Reshaping a minibinder against a CYTH domain-containing protein

The target is a CYTH domain-containing protein from a Planctomycetota bacterium.

Target sequence: MAMRELEAKLTVPDEGAFRALASLTRIGSVRVSWRGCRLQQDTYADTRSLRLLRAGYACRLRHVGHRAFATLKGLGGAAGCLHEREEFEEEVDNPSVGALLRMGEPPGSMVRWLAGDEQVVPLFTLVTLRRLATGSHGPHHCFDVMLDRARFFGPGGEMTLLEVELESVDGDRALLEAAASELRREYGLEASGLSKFERGLRWAGLAPGPLPRTGRGKATD

Starting minibinder: MSAREKLEEIKSKLEKIRERINKLKANKDKMSPKEREDKEYQILWDLQQTEEELKEVKTDDEEIKKEKEKTKNELKKLLKEIDELIEAFLKQ

Co-folded model of the target and the binder:
Amino acid sequence: MAMRELEAKLTVPDEGAFRALASLTRIGSVRVSWRGCRLQQDTYADTRSLRLLRAGYACRLRHVGHRAFATLKGLGGAAGCLHEREEFEEEVDNPSVGALLRMGEPPGSMVRWLAGDEQVVPLFTLVTLRRLATGSHGPHHCFDVMLDRARFFGPGGEMTLLEVELESVDGDRALLEAAASELRREYGLEASGLSKFERGLRWAGLAPGPLPRTGRGKATD
Amino acid sequence: MSAREKLEEIKSKLEKIRERINKLKANKDKMSPKEREDKEYQILWDLQQTEEELKEVKTDDEEIKKEKEKTKNELKKLLKEIDELIEAFLKQ
């Protein structure tokens, strides 16, 4: 099932900034209420020539608790630090390429179409500790806050990426933009131009050179 | 496996996780940062899996429903405890 997400994604430069963000109680007028944390494991998959990436998508197999999900996420739709992206996600029996490709609907059907006759293979895995918060004006839920510590694992060892994401709940683009701008000013954060997939590819030495910063629908090659 | 049997297995897992949390609290200052992080992550992962198992316990028996709710509350308490340990570690 396709969904459109409106989010801001910011790279956290160091552990000090990360700890300060973990202590937030508000962003401007929006109260931040921390709800706990969860672990999730993601395996990113593509063809060896990166046909899904070249079409503007990241393919992810996620494992959380006993549940598994296959996701195909559009990489375009950026305006400043905000991203508005397509997402096709379905629960699967297990977080494998096989389970994904057996699906008759998106994301499986789209992945088969985009991959053509190339084999889809897992490329790298990351484990993310995600701290979750709600951002609210009184009883009104404005956006979610995700503070991520993602650890990438591959042949070259491991890497840690620190990020904060703001995901709109009510669709208020102006509020989300203001919140992201305040975090950038207050904590020295940078807008994230690359997805976790693109960063993982670069880290793993699998990227084909400069990667597109937007998806096919909004691509500037 | 019956609802009673599934619930007792879950309660046993939570008791073992409680012991792991207590051991972690007692030994955290003697661990490397990576060792502590790995143990915290393993505990959190196991709690997440156990939470999903508990959701799958289905019953019409009112006594078992009450025990399931008590078990859910203990699980939430353990999740809060591990979250606090992780948060304390992040703030060091």

Every structure and effect described here comes from computer prediction of the interface, not from measurement.

1. The first variant is Y41W/E87D. Tyr41, on the binder's second helix, rests against target Leu39, Val127 and Leu129, while Glu87, on the third, forms a salt bridge with target Arg131. The variant ranks far higher and becomes the working design. Trp41 keeps the hydrophobic partners and also reaches target Arg149 and Arg151, whereas Asp87 only grazes Arg131. The larger ring plausibly covers this surface better, though neither replacement is tested alone.

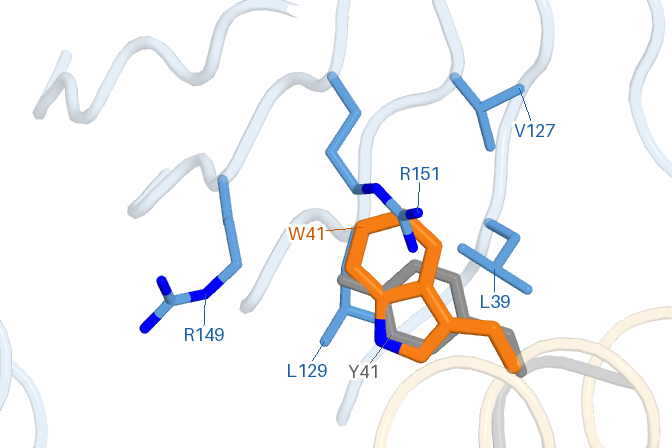
Y41W beside target Leu39, Val127, Leu129, Arg149 and Arg151, with the old side chain gray, the new one orange and target residues blue. These views use one predicted model apiece and draw its polar contacts as dashes; a bond that most other predictions lack is treated as absent in the text.

2. Next comes D38E/W45L/D87W/L90Q. Binder Asp38 pairs with target Arg151, and Trp45 covers target Leu39, Gln40, Gln41 and His63. Asp87 skims target Arg131, which Leu90 contacts along with Phe18 and Arg19. The change is predicted to be about neutral, and the working design stays. The binder docks differently, however, with Glu38 at target Arg131, Leu45 at Leu129 and Trp87 at Gly65 and His66, so the tie says little about what the original arrangement tolerates.

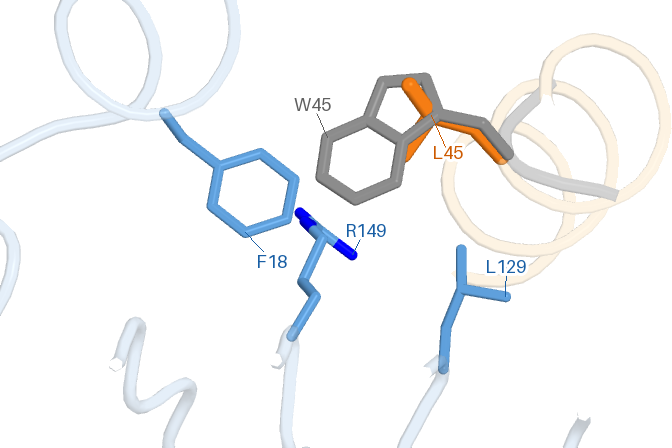
W45L near target Phe18, Leu129 and Arg149, with the old binder overlaid on the new pose.

3. W41D/W45N puts small polar residues in place of two binder tryptophans, which together span the target from Val127 and Leu129 across Leu39 to His63. The predicted effect is strongly negative. No reliable docking emerges, probably because these short side chains cannot cover the hydrophobic surface as the rings do.

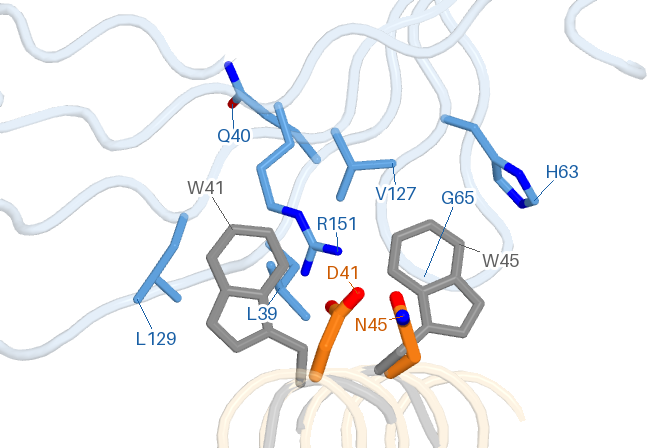
W41D/W45N overlaid on the earlier pose, near target Leu39, His63, Val127 and Leu129.

4. In W41Y/D83K, the ring that reaches target Arg149 and Arg151 reverts to tyrosine, and lysine replaces an aspartate hydrogen-bonded to the backbone of target Cys37. This variant ranks far lower. Lys83 keeps that bond, but Tyr41 touches only target Leu39 and Leu129, and binder Glu37 and Glu51 lose salt bridges to target Arg151 and Arg38. The smaller ring is a likely contributor, and the added positive charge may also suit this arginine-rich face poorly.

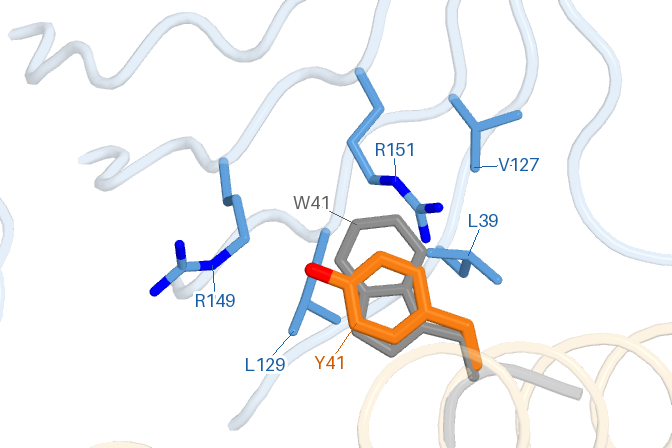
W41Y with target Leu39, Val127, Leu129, Arg149 and Arg151.

5. D38L/E53M/I86A/K91F alters both contacting helices. Binder Asp38 pairs with target Arg151, Glu53 hydrogen-bonds to target His66, Ile86 leans on target Cys37, and Lys91 brushes the target helix at Arg19, Ala22 and Ser23. The set is predicted to be strongly deleterious. The binder has no dependable placement, so the cause is unclear, though losing two acidic partners and shrinking Ile86 could each matter.

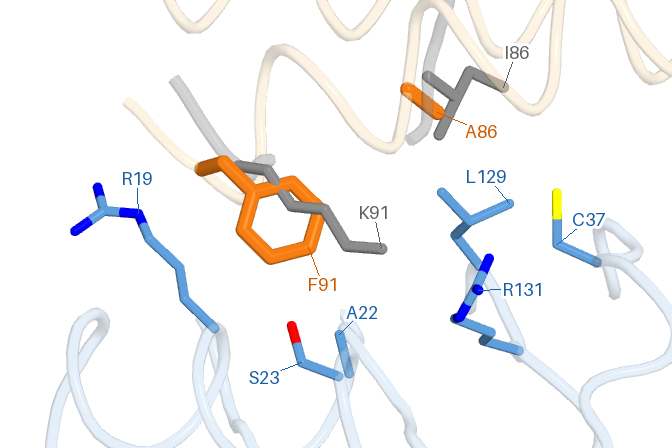
K91F and I86A with target Arg19, Ala22, Ser23, Cys37, Leu129 and Arg131.

6. The variant Q48S/K70D/D83Q/L90F follows. Binder Gln48 lies along target Arg38 and Leu39 and hydrogen-bonds to the Leu39 backbone, while Asp83 bonds to the target's Cys37 backbone. Leu90 meets target Phe18, Arg19 and Arg131, and Lys70 has no stable partner. The result ranks far lower, with no trustworthy pose. Serine may be too short to reach the target backbone, and phenylalanine may crowd position 90, but these effects cannot be separated.

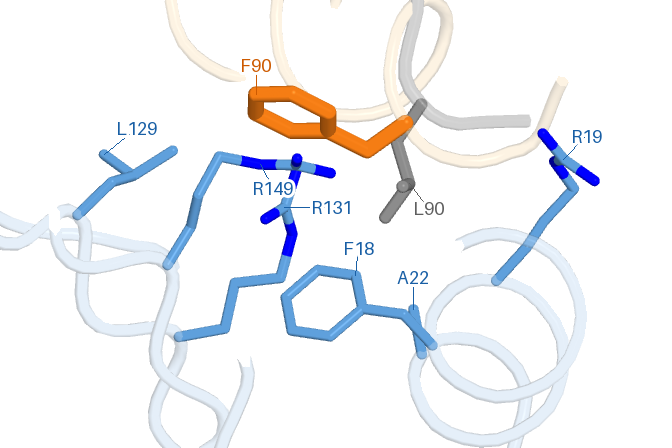
L90F overlaid on the earlier pose, near target Phe18, Arg19, Ala22 and Arg131.

7. R36Q/E52G/K76E/D83N changes binder Arg36 and Lys76, neither in steady contact with the target, plus Glu52, which lies against target Gly65, His66 and Arg67, and Asp83, bonded to the target's Cys37 backbone. The predicted effect is positive, and this becomes the working design. Asn83 preserves the bond, and Gly52 gives up most of its loop contact. Binder Asp87 gains a salt bridge to target Arg131, and Leu90 shifts from target Phe18 to Leu129. The third helix may sit better, but no single replacement can take the credit.

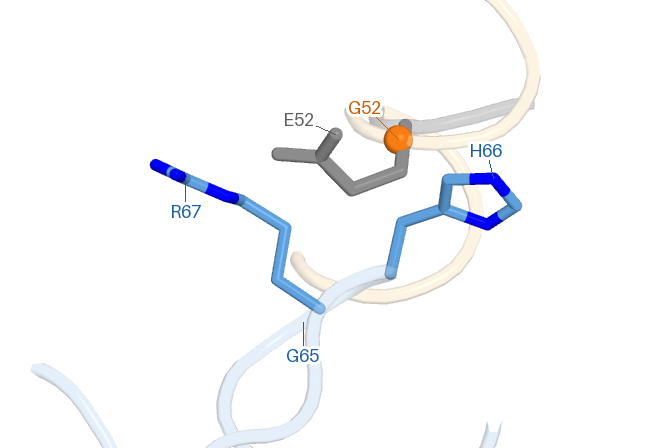
E52G beside target Gly65, His66 and Arg67.

8. With Q48M/I86Y, the binder exchanges the glutamine bonded to the target's Leu39 backbone and the isoleucine now resting on target Leu129. The pair ranks lower. Met48 touches target Leu39 and His63, and Tyr86 touches Cys37 and Leu129, but the hydrogen bond is gone and binder Trp45 leaves target His63. Methionine lacks glutamine's amide, and its hydrophobic contact may not repay the lost bond.

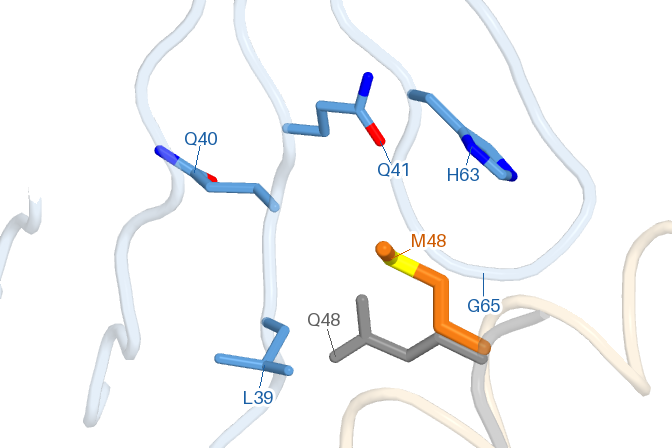
Q48M near target Leu39, Gln40, Gln41 and His63, with the old binder overlaid on the new pose.

9. L44Y/I86K replaces binder Leu44, which sits against the target strand at Cys37, Arg38 and Leu39, and Ile86, next to target Leu129. It is predicted to be strongly deleterious. The prediction cannot place the binder with confidence. Tyrosine may be too bulky so close to the strand, and lysine would bring a charge onto a hydrophobic patch.

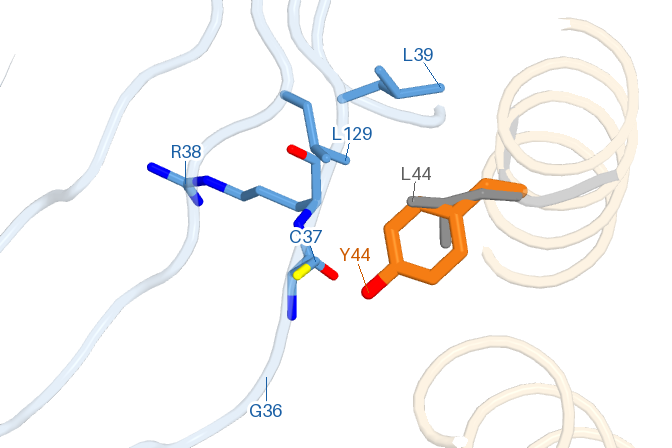
L44Y overlaid on the earlier pose, near target Gly36, Cys37, Arg38, Leu39 and Leu129.

10. In E56P/N83D/I86A/L90V, binder Glu56 starts at the edge of target His66, Asn83 bonds to the target's Cys37 backbone, and Ile86 and Leu90 both touch target Leu129. The variant ranks far lower. Pro56 and Ala86 hold no steady contact, Asp83 only grazes Cys37, and Val90 meets target Phe18 instead. Smaller side chains probably leave the third helix poorly seated, and proline may disturb the second.

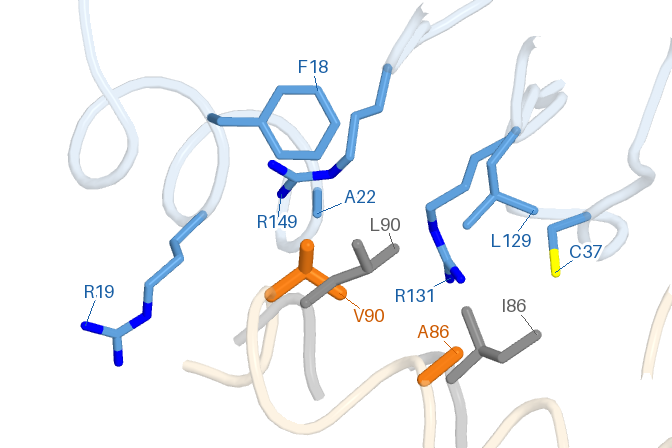
L90V and I86A with target Phe18, Arg19, Cys37, Leu129 and Arg131.

11. E56I/F89L swaps the binder glutamate that brushes target His66 and a phenylalanine with no lasting target contact. This is predicted to be beneficial and is adopted as the working design. Ile56 settles against His66, and binder Leu90 moves from target Leu129 to Phe18 and Arg19. A nonpolar side chain may suit the face of the histidine ring, although Leu89, still without a partner, could act through the binder's own packing.

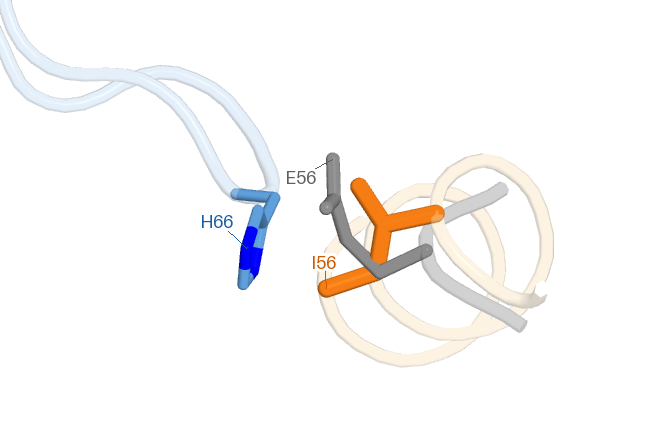
E56I beside target His66.

12. K34E/D38N/G52E/I56E edits the second helix. Binder Lys34 pairs with target Glu158 while lying near Arg151, and Asp38 pairs with that arginine. Gly52 skims target His66, and Ile56 rests against it. The predicted effect is negative. Glu34 now faces the like charge of Glu158, Asn38 offers Arg151 only a hydrogen bond, and Glu56 hardly reaches His66. Poorer charge matching and the lost isoleucine probably outweigh Glu52's renewed contact with target His66 and Arg67.

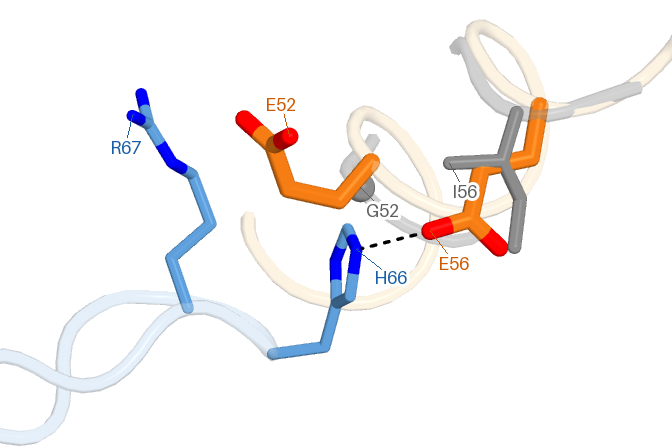
G52E and I56E with target His66 and Arg67.

13. W41E/D87Y exchanges the binder tryptophan spanning target Leu39, Val127, Leu129, Arg149 and Arg151, and the aspartate paired with target Arg131. It ranks far lower. Glu41 forms a salt bridge with Arg151 but keeps only Leu39 of the hydrophobic group, and Tyr87 merely brushes Arg131 and the target helix. Binder Ile86 also loses target Cys37 and Leu129. A new charge pair seems a poor substitute for the ring's coverage.

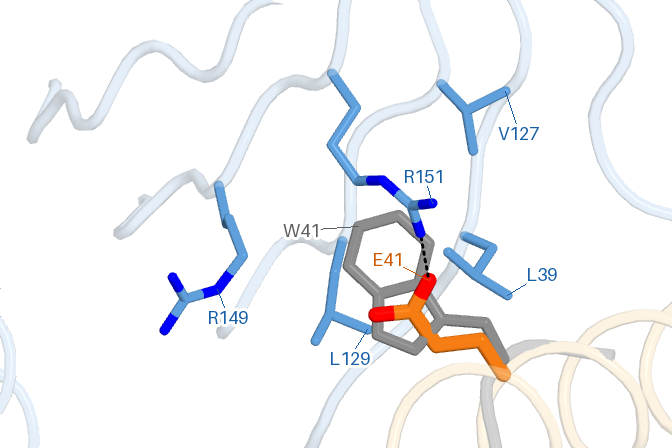
W41E with target Leu39, Val127, Leu129, Arg149 and Arg151.

14. Now consider E51A/E53K/I56K/L90Y. Binder Glu51 pairs with target Arg38, Glu53 grazes target His66, Ile56 rests on that histidine, and Leu90 sits against target Phe18 and Arg19. The combination is predicted to be deleterious. Lys56 still meets His66, but Ala51 and Lys53 have no steady partners, Tyr90 turns to target Arg149, and binder Asn83 loses its bond to the target backbone. Trading acids for lysines near a basic surface may hurt, as may leaving the target helix.

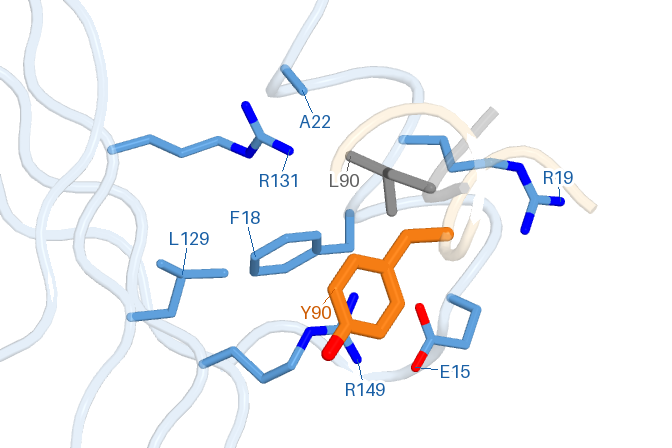
L90Y among target Glu15, Phe18, Arg19, Leu129, Arg131 and Arg149.

15. E9S/W41Y/Q49M/N83Y involves binder Glu9, which has no stable target contact, Trp41 on its patch of hydrophobic residues and arginines, and Gln49 and Asn83, bonded to the target backbone at Gly65 and Cys37 respectively. The predicted effect is strongly negative. Met49 and Tyr83 touch the same residues without hydrogen bonds, and Tyr41 again reaches only target Leu39 and Leu129. Lost backbone bonds and reduced coverage probably both contribute.

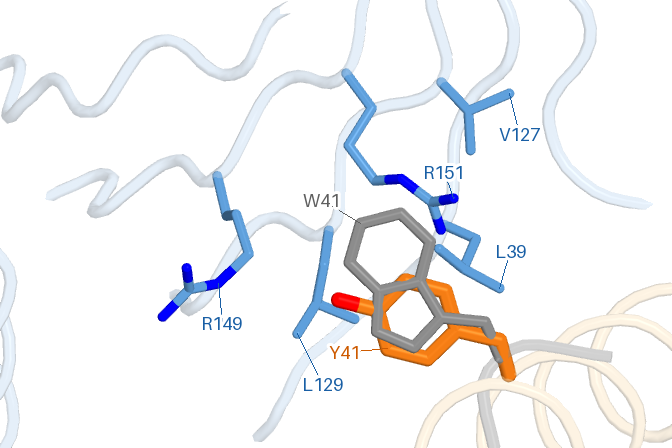
W41Y amid target Leu39, Val127, Leu129, Arg149 and Arg151.

16. In N27E/W41Y/G52N/I56E, binder Asn27 has no regular partner, Trp41 covers the target around Leu39 and Leu129, Gly52 skims target His66, and Ile56 lies against it. This variant ranks far lower. With no credible docking, contacts cannot explain the drop, but it fits the earlier declines in variants that give up Trp41 or Ile56.

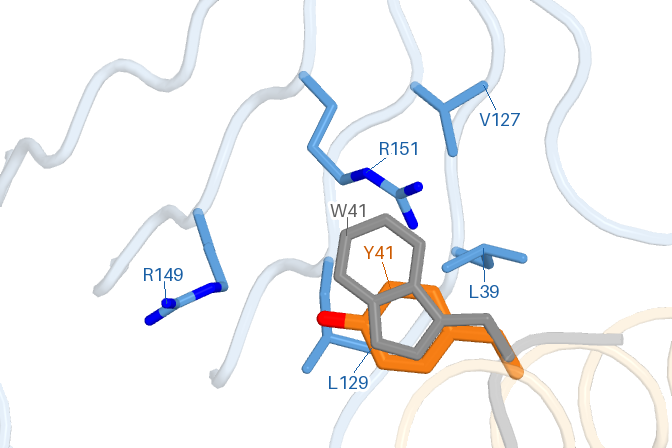
W41Y alongside target Leu39, Val127, Leu129, Arg149 and Arg151.

The best design overall is variant 11, which ranks far higher than the start and has a confidently predicted interface. It carries R36Q/Y41W/E52G/E56I/K76E/D83N/E87D/F89L.

Final sequence: MSAREKLEEIKSKLEKIRERINKLKANKDKMSPKEQEDKEWQILWDLQQTEGELKIVKTDDEEIKKEKEKTKNELEKLLKEINELIDALLKQ

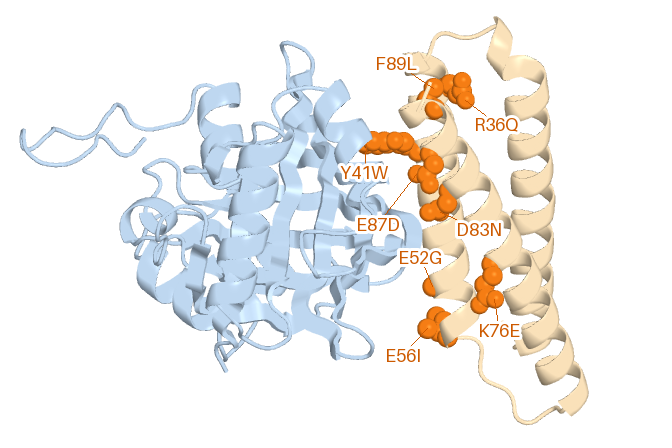
The final complex, with the target pale blue, the binder pale orange and side chains that differ from the start as orange spheres.

What does this target want? The predictions favor a hydrophobic center on the binder's second helix. The clearest preference is tryptophan at position 41, covering target Leu39, Val127 and Leu129 and reaching Arg149 and Arg151. Every variant that replaces it ranks far lower, though each carries other replacements too. Binder Leu44 and Trp45 extend that coverage along the target strand around Leu39. Medium-sized aliphatic side chains are favored further out: Ile86 at target Cys37 and Leu129, Leu90 at Phe18 and Arg19, and, more tentatively, Ile56 at His66.

Around this center, the predictions favor polar side chains that hydrogen-bond to the target backbone, with binder Gln48 at Leu39, Gln49 at Gly65 and Asn83 at Cys37. They also favor matched charges. Binder Glu37, Asp38, Glu51 and Asp87 meet target Arg149, Arg151, Arg38 and Arg131, while binder Lys34 meets target Glu158.

The changes to avoid, as far as these combined replacements show, are a smaller or charged residue at binder position 41, a tiny, charged or aromatic one at 86, added bulk at 44 or 90, and trading backbone hydrogen bonds or salt bridges for nonpolar contact.